The surface considered here is a mostly helical face of a DsrE family protein from bacteria, and the binder set against it is a 76-residue helical miniprotein. Everything said here about structure or binding is a computed prediction, and none of it has been measured at the bench.

Target sequence: MNKDTLVILWTSGDIEVAENMVFMYTLNGKKRGWWENINFIIWGPSSKLLSDTPELQEKIKEFIREGIKVEACKACADNYGVADNLESLGVEVKYMGQPLTDYIKDGYSVLSL
Starting binder sequence: SLSYEDLERYLEEVAREHGVSPETVEAIRRIIRRKREEGVPAREAIAQIVENLGRGQRGSEAFRAARLIAERAALQ

This is the structural model for those sequences.
Amino acid sequence: MNKDTLVILWTSGDIEVAENMVFMYTLNGKKRGWWENINFIIWGPSSKLLSDTPELQEKIKEFIREGIKVEACKACADNYGVADNLESLGVEVKYMGQPLTDYIKDGYSVLSL
Amino acid sequence: SLSYEDLERYLEEVAREHGVSPETVEAIRRIIRRKREEGVPAREAIAQIVENLGRGQRGSEAFRAARLIAERAALQ
Repeated sequence: MNKDTLVILWTSGDIEVAENMVFMYTLNGKKRGWWENINFIIWGPSSKLLSDTPELQEKIKEFIREGIKVEACKACADNYGVADNLESLGVEVKYMGQPLTDYIKDGYSVLSL
Repeated sequence: SLSYEDLERYLEEVAREHGVSPETVEAIRRIIRRKREEGVPAREAIAQIVENLGRGQRGSEAFRAARLIAERAALQ
């Protein structure tokens, strides 16, 4: 499972990075079958960017419909005051330190953006 | 006084009466459960949800449903 799964760690708050790389690669990677599974992690300024940007919010809902696992760091979401907003999109908000560590130690491919 | 059981009941009533999608019902239920786990009193919880969703998602089904739940809670 871990070699067929990509973990995307989305941290950047730059809308151009989100639109022109992060979301584009994630959707194509899943829909074209490049990755059987994608675990998408929202951590850092990306949490605020997502909460502020309706177009990205619609794409997150699409990620979930496509079977992409979408999680967010609770500590960051609380710091930005956006935990309820992210949960309302279907994002699982939880402490992500241990899950990310487990992904890395279990040999998952991790792409930090 | 308002209970979390009341909030769950109002959520189900609002969903039936206003045709709230299953995805939105589940999302709101998860938020309510988290507020309960954090020890927030039920009346404060629904007020927080409405305020927070209103900042970023005023046009959303989730915001509208939360407001309807809050209206029912205010009548109690």

The target face is polar and carries charge of both signs. Asp52, Asp84 and Glu87 are acidic and Lys74 is basic, while Ser51, Gln57, Asn85 and Ser88 offer uncharged polar groups. Pro54, Ala83 and Leu89 add small nonpolar patches, and Gly81 sits in a loop. The starting binder is the first incumbent. The model does not place it on the target with confidence, so its contacts cannot yet be listed. Each step alters the incumbent, and a change is carried forward only if the result is predicted to be better.

The first step makes three changes in the binder: A27Y on helix 2, I49N on helix 3 and A62L on helix 4. What the old residues touch is unknown. Annotation for the three together: affinity-reducing, as predicted, so the incumbent stays. The new side chains have no reliable contacts either. Two of the changes add bulk where alanine was, and crowding is a possible reason, but the changes are not separated.

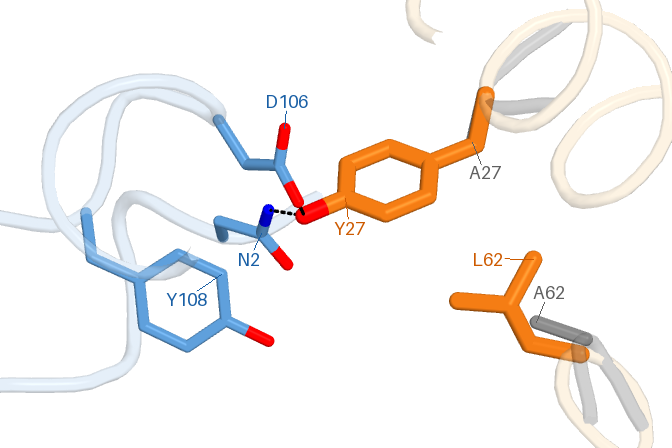
Close-up of A27Y and A62L, with the old side chains in gray, the new ones in orange and target residues Asn2, Asp106 and Tyr108 in blue; the old binder is laid onto the new pose. Here and below, any dashes link polar atoms that lie close in one sampled model; the text follows the consensus of the predictions, so the two can differ.

The next step is a single change on helix 2, R34E, which swaps a positive side chain for a negative one. The partners of Arg34 are not yet resolved. Consider R34E: relative to the incumbent, the predicted affinity for the target is lowered, and Arg34 is kept. Glu34 gains no dependable contact. If this helix faces the acidic part of the target, a negative charge would probably be repelled there.

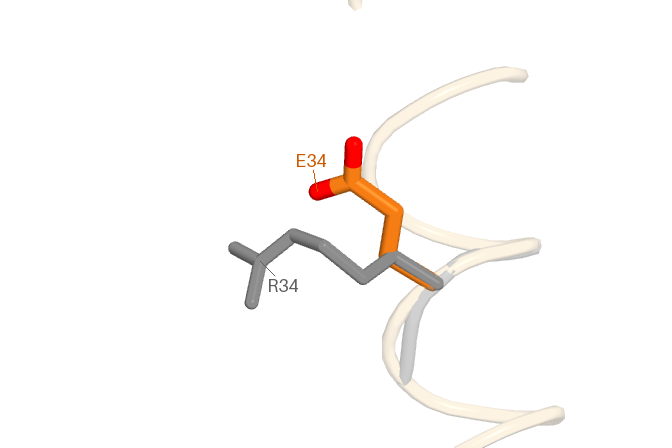
Close-up of R34E, with the old binder laid onto the new pose and no target residue near enough to draw.

Three changes follow: K35E and E38Y on helix 2, and L53M near the end of helix 3. The old contacts remain undefined. Entry type: variant. Change: K35E, E38Y, L53M. Verdict: destabilizing for binding, by prediction. The incumbent is unchanged. No new contact can be trusted. K35E reverses a charge, which may suit an acidic surface poorly, though the blame cannot be divided among the three.

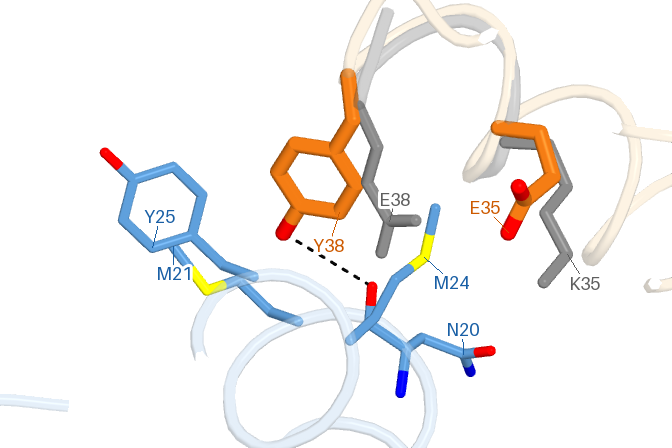
Close-up of K35E and E38Y, with target residues Asn20, Met21, Met24 and Tyr25 drawn and the old binder laid onto the new pose.

Helix 2 changes again at neighboring positions, with R34W and K35G. Neither old side chain has an established partner. The R34W, K35G variant binds the target worse, probably, and both changes are dropped. Trp34 and Gly35 have no firm placement against the target. Together they remove two positive charges, a plausible loss next to acidic residues.

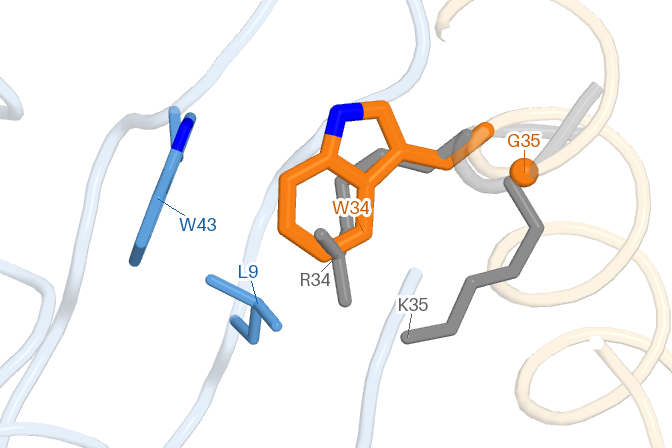
Close-up of R34W and K35G, with target residues Leu9 and Trp43 drawn and the old binder laid onto the new pose.

One turn earlier on the same helix, R30H replaces a long, positive side chain with a shorter aromatic one. Arg30 has no known contact to give up. Carrying R30H, the complex with the target is predicted to be less stable than the incumbent, which therefore stands. His30 is not reliably placed, and the contacts offer no explanation.

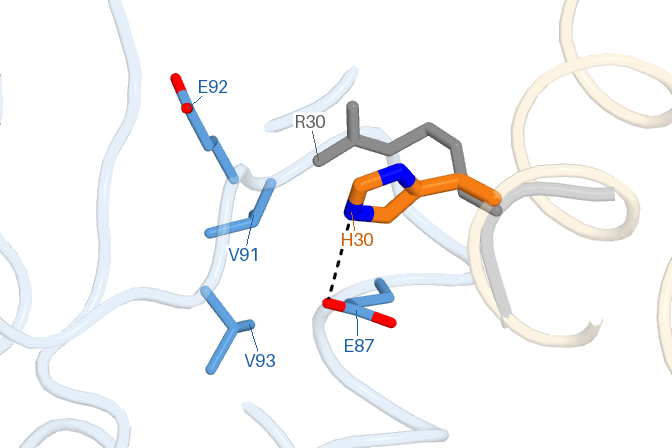
Close-up of R30H, with target residues Glu87, Val91, Glu92 and Val93 drawn.

The next change, L53Q, stands alone on helix 3 and puts a polar amide where a nonpolar side chain was. The surroundings of Leu53 are still uncertain. Per the model, L53Q probably impairs recognition of the target, and Leu53 is retained. Gln53 shows no trustworthy contact. The likely cost is the loss of a nonpolar surface at this position.

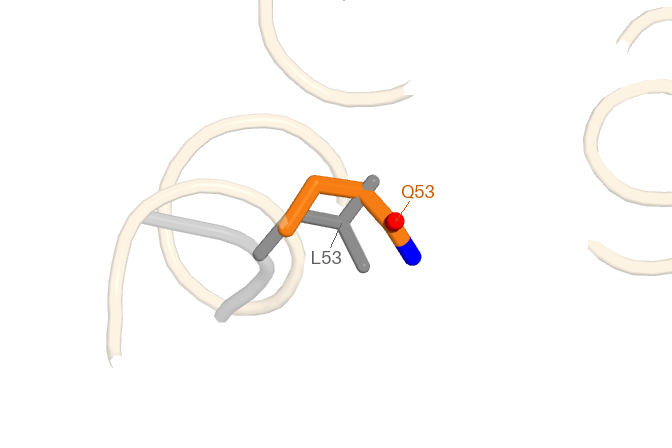
Close-up of L53Q, with the old binder laid onto the new pose and no target residue near enough to draw.

Position 34 returns with R34Q, which keeps a polar side chain but removes its charge. The contacts of Arg34 are as unclear as before. Annotation for R34Q: affinity-reducing, by prediction, and the incumbent remains. Gln34 has no settled partner. Polarity alone seems not to replace the positive charge.

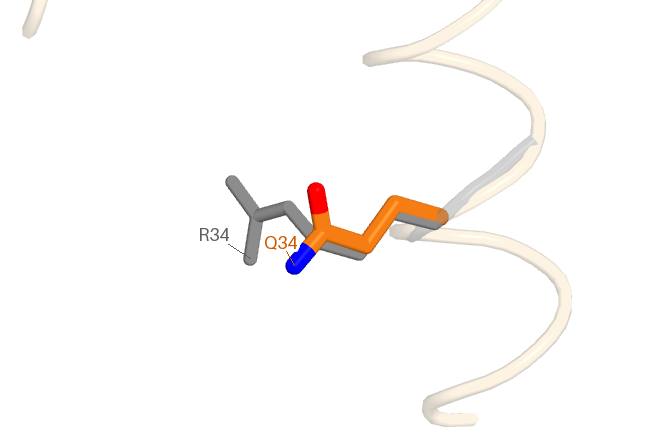
Close-up of R34Q, with the old binder laid onto the new pose and no target residue near enough to draw.

Two changes come next: I31N on helix 2 and R55I in the loop after helix 3. Neither old residue has a defined neighbor on the target. Consider the pair: relative to the incumbent, the binder's predicted affinity is lowered, and neither change is kept. The new residues are not confidently positioned. One swaps nonpolar for polar and the other does the reverse, so each may remove a wanted character, but the pair cannot be split.

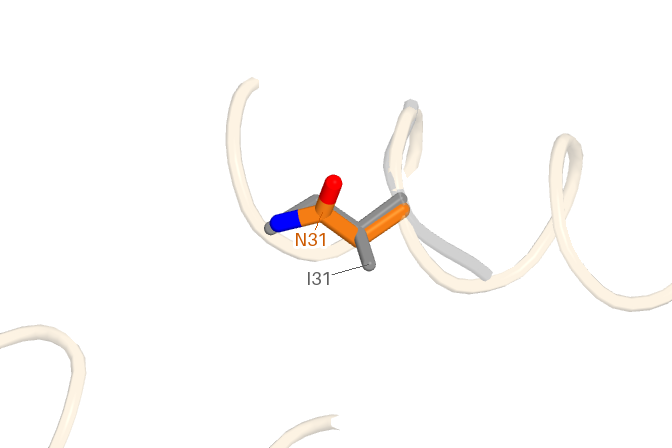
Close-up of I31N, with the old binder laid onto the new pose and no target residue near enough to draw.

L53Q now comes back in company, with R55K in the loop and A62G on helix 4. The old contacts are still unresolved. Entry type: variant. Change: L53Q, R55K, A62G. Verdict: destabilizing for binding, as modelled. The incumbent holds. No new contact is dependable. The result agrees with that of L53Q alone, and the separate effects of Lys55 and Gly62 stay unknown.

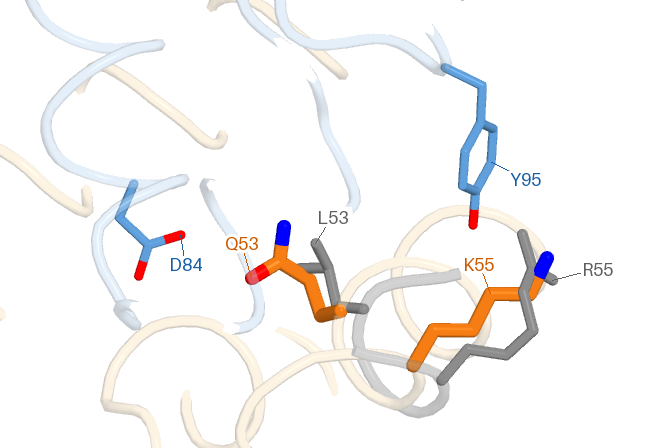
Close-up of L53Q and R55K, with target residues Asp84 and Tyr95 drawn and the old binder laid onto the new pose.

Helix 2 then takes R30K, which preserves charge, and R34M, which does not. The model still assigns neither arginine a partner. The R30K, R34M variant binds worse, probably, and both arginines stay. Lys30 and Met34 have no reliable contacts. Losing the charge at position 34 is the simpler suspect, though the two changes come together.

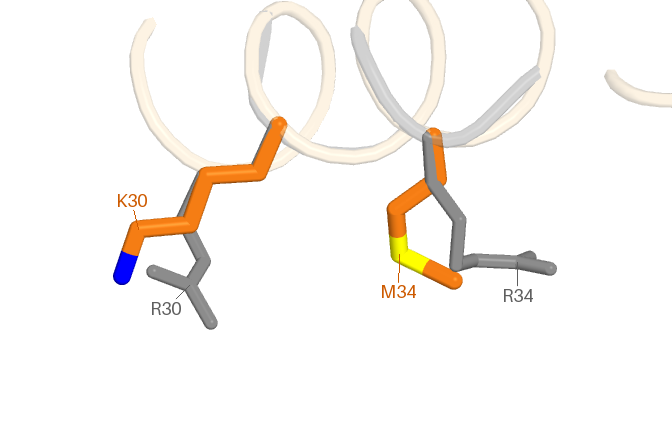
Close-up of R30K and R34M, with the old binder laid onto the new pose and no target residue near enough to draw.

The following step spreads over three helices: R34S on helix 2, Q48F on helix 3 and A62S on helix 4. None of the old residues has a known role at the interface. Carrying all three, the complex is predicted to be less stable than the incumbent, which is kept. The new side chains are not firmly placed. Ser34 is short and uncharged, so it cannot do what an arginine does, but the other two changes may also matter.

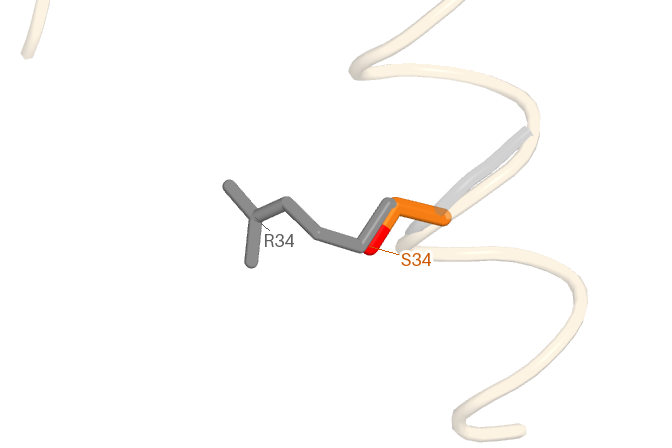
Close-up of R34S, with the old binder laid onto the new pose and no target residue near enough to draw.

R34W reappears, this time with L53G on helix 3 and G56N in the following loop. The old contacts are again undetermined. Per the model, the trio probably impairs recognition of the target, and the incumbent is untouched. No new contact can be relied on. Gly53 has no side chain to offer a nonpolar surface, one possible loss among three.

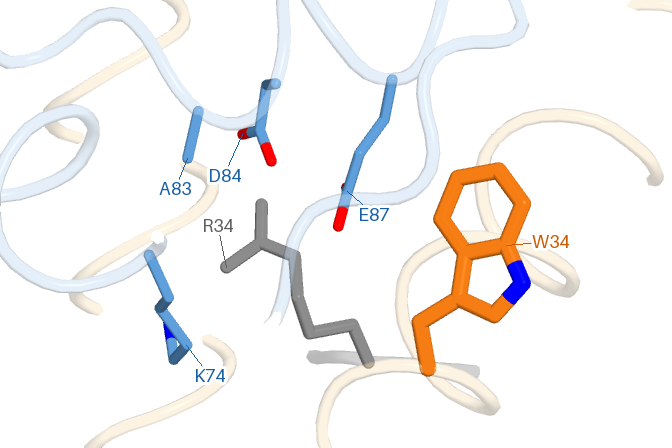
Close-up of R34W, with target residues Lys74, Ala83, Asp84 and Glu87 drawn.

Two mild changes on helix 2 follow: I28M, nonpolar for nonpolar, and E37D, which shortens an acidic side chain. Neither old residue has an assigned contact. Annotation for I28M with E37D: affinity-enhancing, by prediction, and both are carried forward in a new incumbent. The binder now has a confident predicted placement, yet neither Met28 nor Asp37 keeps a lasting contact with the target. The contacts therefore do not explain the gain, and the pair is not separated.

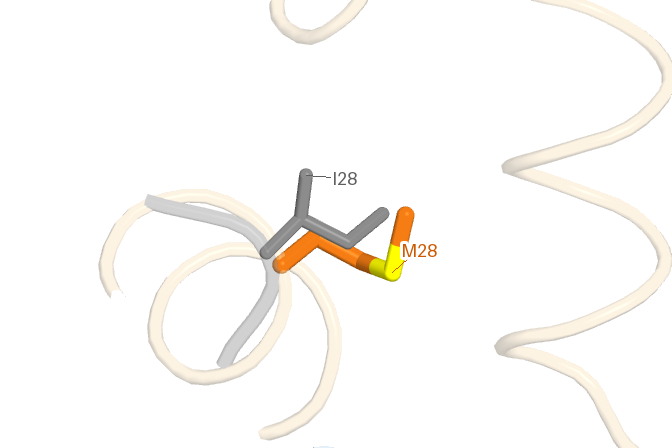
Close-up of I28M, with no target residue near enough to draw.

From this incumbent, R30Q on helix 2 and R67M on helix 4 each replace an arginine with an uncharged side chain. Neither arginine holds the target steadily. Consider the two together: relative to the incumbent, the predicted affinity is greatly lowered, and both are rejected. The confident placement disappears. Since neither arginine has a firm partner, the contacts leave the size of the loss unexplained.

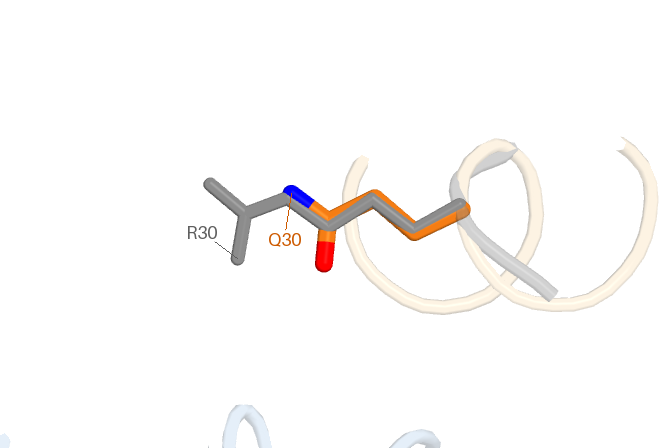
Close-up of R30Q, with the variant laid onto the earlier design's pose and no target residue near enough to draw.

The next change is I31M alone. Ile31, on helix 2, now rests against the target's Asp84, Glu87 and Ser88. Entry type: variant. Change: I31M. Verdict: strongly destabilizing for binding, as predicted. Ile31 stays. Met31 has no dependable contact. Both residues are nonpolar, so the longer, unbranched shape of methionine is the likelier problem.

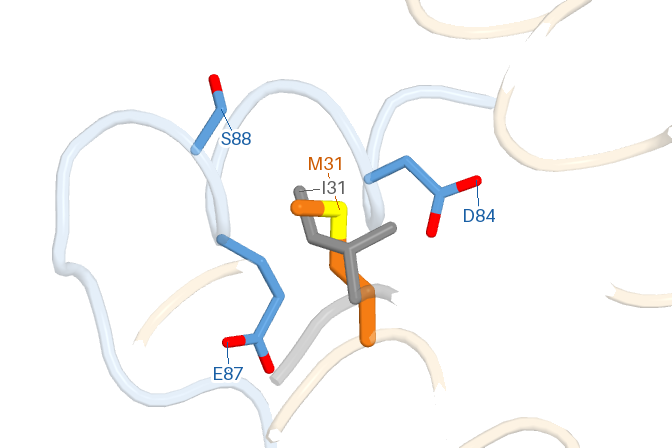
Close-up of I31M, with target residues Asp84, Glu87 and Ser88 drawn.

Helix 3 then takes I49T and L53M. Ile49 only grazes the target's Asp84, while Leu53 lies snugly against Asp84, Asn85 and Ser88. The I49T, L53M variant binds the target much worse, probably, and the incumbent stays. Neither new side chain is reliably placed. Leu53 has more contact to lose, so a poorer fit by methionine is a reasonable guess, but I49T is not ruled out.

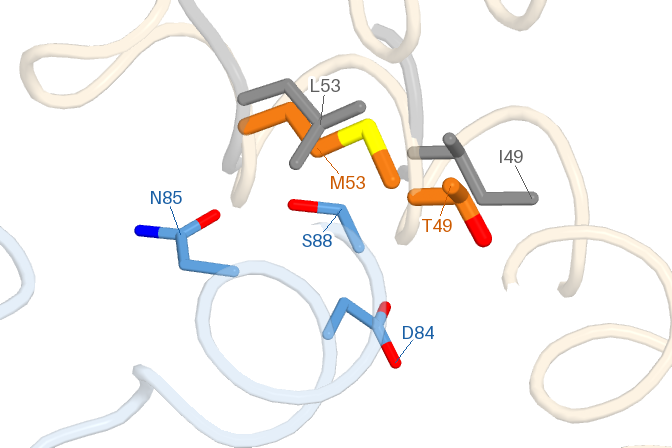
Close-up of I49T and L53M, with target residues Asp84, Asn85 and Ser88 drawn.

A single change on helix 2 follows, I32L, between two nonpolar side chains of equal size. Ile32 has no lasting contact with the target. Carrying I32L, the complex is predicted to be far more stable than the incumbent, and Leu32 is carried forward. It has no steady contact either. The benefit may come from packing within the binder, but the interface contacts do not show it.

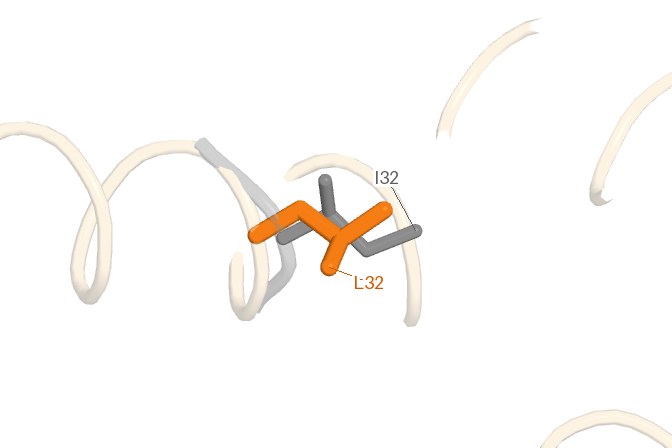
Close-up of I32L, with no target residue near enough to draw.

Three polar replacements come next: R30Q and I31H on helix 2, and A62Q on helix 4. Arg30 lightly meets the target's Glu87, Ile31 rests on Asp84, Glu87 and Ser88, and Ala62 just reaches Ser88. Per the model, the trio probably impairs recognition of the target severely, and none is kept. Confident placement is lost again. Trading nonpolar Ile31 for a polar ring is a likely contributor, though not an isolated one.

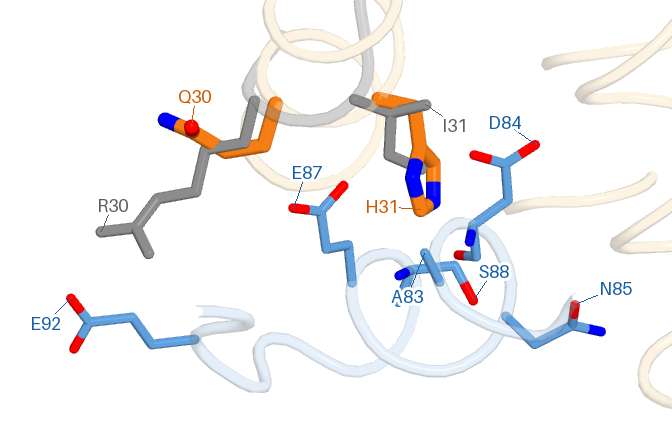
Close-up of R30Q and I31H, with target residues Ala83, Asp84, Asn85, Glu87, Ser88 and Glu92 drawn and the variant laid onto the earlier design's pose.

Another three changes are R30I on helix 2, E51R on helix 3 and A65V on helix 4. Arg30 has its slight contact with the target's Glu87, while Glu51 and Ala65 have no steady one. Annotation for the trio: affinity-enhancing, by prediction, and all three enter the incumbent. Ile30 still meets Glu87 only lightly, and Arg51 and Val65 make no lasting contact. Elsewhere, the binder's Arg34 no longer sits close to the target's Lys74, a like charge. That relief may help, but no one change can be credited.

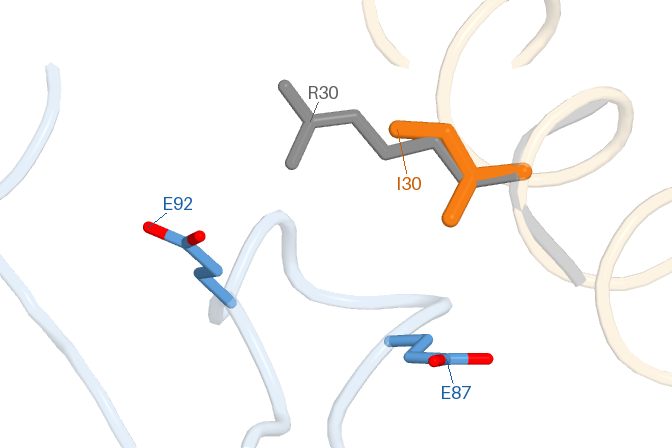
Close-up of R30I, with target residues Glu87 and Glu92 drawn.

This last incumbent is the best design overall, predicted to be far better than the start. It carries I28M, R30I, I32L, E37D, E51R and A65V.

Final binder sequence: SLSYEDLERYLEEVAREHGVSPETVEAMRIILRRKRDEGVPAREAIAQIVRNLGRGQRGSEAFRVARLIAERAALQ

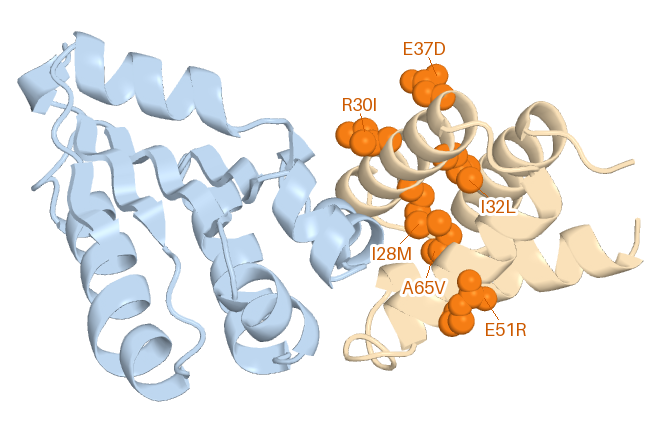
The whole final complex, with the target in pale blue, the binder in pale orange and the side chains that differ from the start as orange spheres.

What this target wants, as far as the predictions favor it, is a helix that brings positive charge to Asp84 and Glu87 and nonpolar side chains beside them. Arg34 forms salt bridges with both acids and also lies against Ala83. Glutamate and glutamine each fail there alone, and tryptophan, methionine and serine fail in combinations, so arginine is the one to keep. Lys35 adds a salt bridge to Asp84, and Glu38 pairs with Lys74; their replacements are tried only in groups, so those lessons are softer.

Ile31 and Leu53 supply the nonpolar contacts. Methionine fails alone at 31 and glutamine alone at 53, and no other replacement at either position succeeds in company. Small Ala27 fits against Ser88. Position 62 also holds an alanine, but larger, polar and smaller residues there are all tried only alongside other changes, so its need is unsettled.

The end of helix 3 and its loop complete the contact. Asn52 hydrogen-bonds to Asp84 through its side chain and to Asn85 through its backbone. The side chain of Arg55 reaches the backbone of Gly81, while its own backbone bonds to Asn85. The backbone of Gly56 bonds to the target's Gln57, and the binder's Gln57 bonds to Asn85 and Ser88. Asn52 and the binder's Gln57 are never varied, so their value is inferred from contacts alone.

The predictions advise against removing the charge at 34 or reshaping the nonpolar side chains at 31 and 53. They also favor testing quiet changes away from the contacts: I32L helps greatly by itself without touching the target steadily. Position 30 is less clear, since histidine fails alone, while isoleucine appears only in a successful group.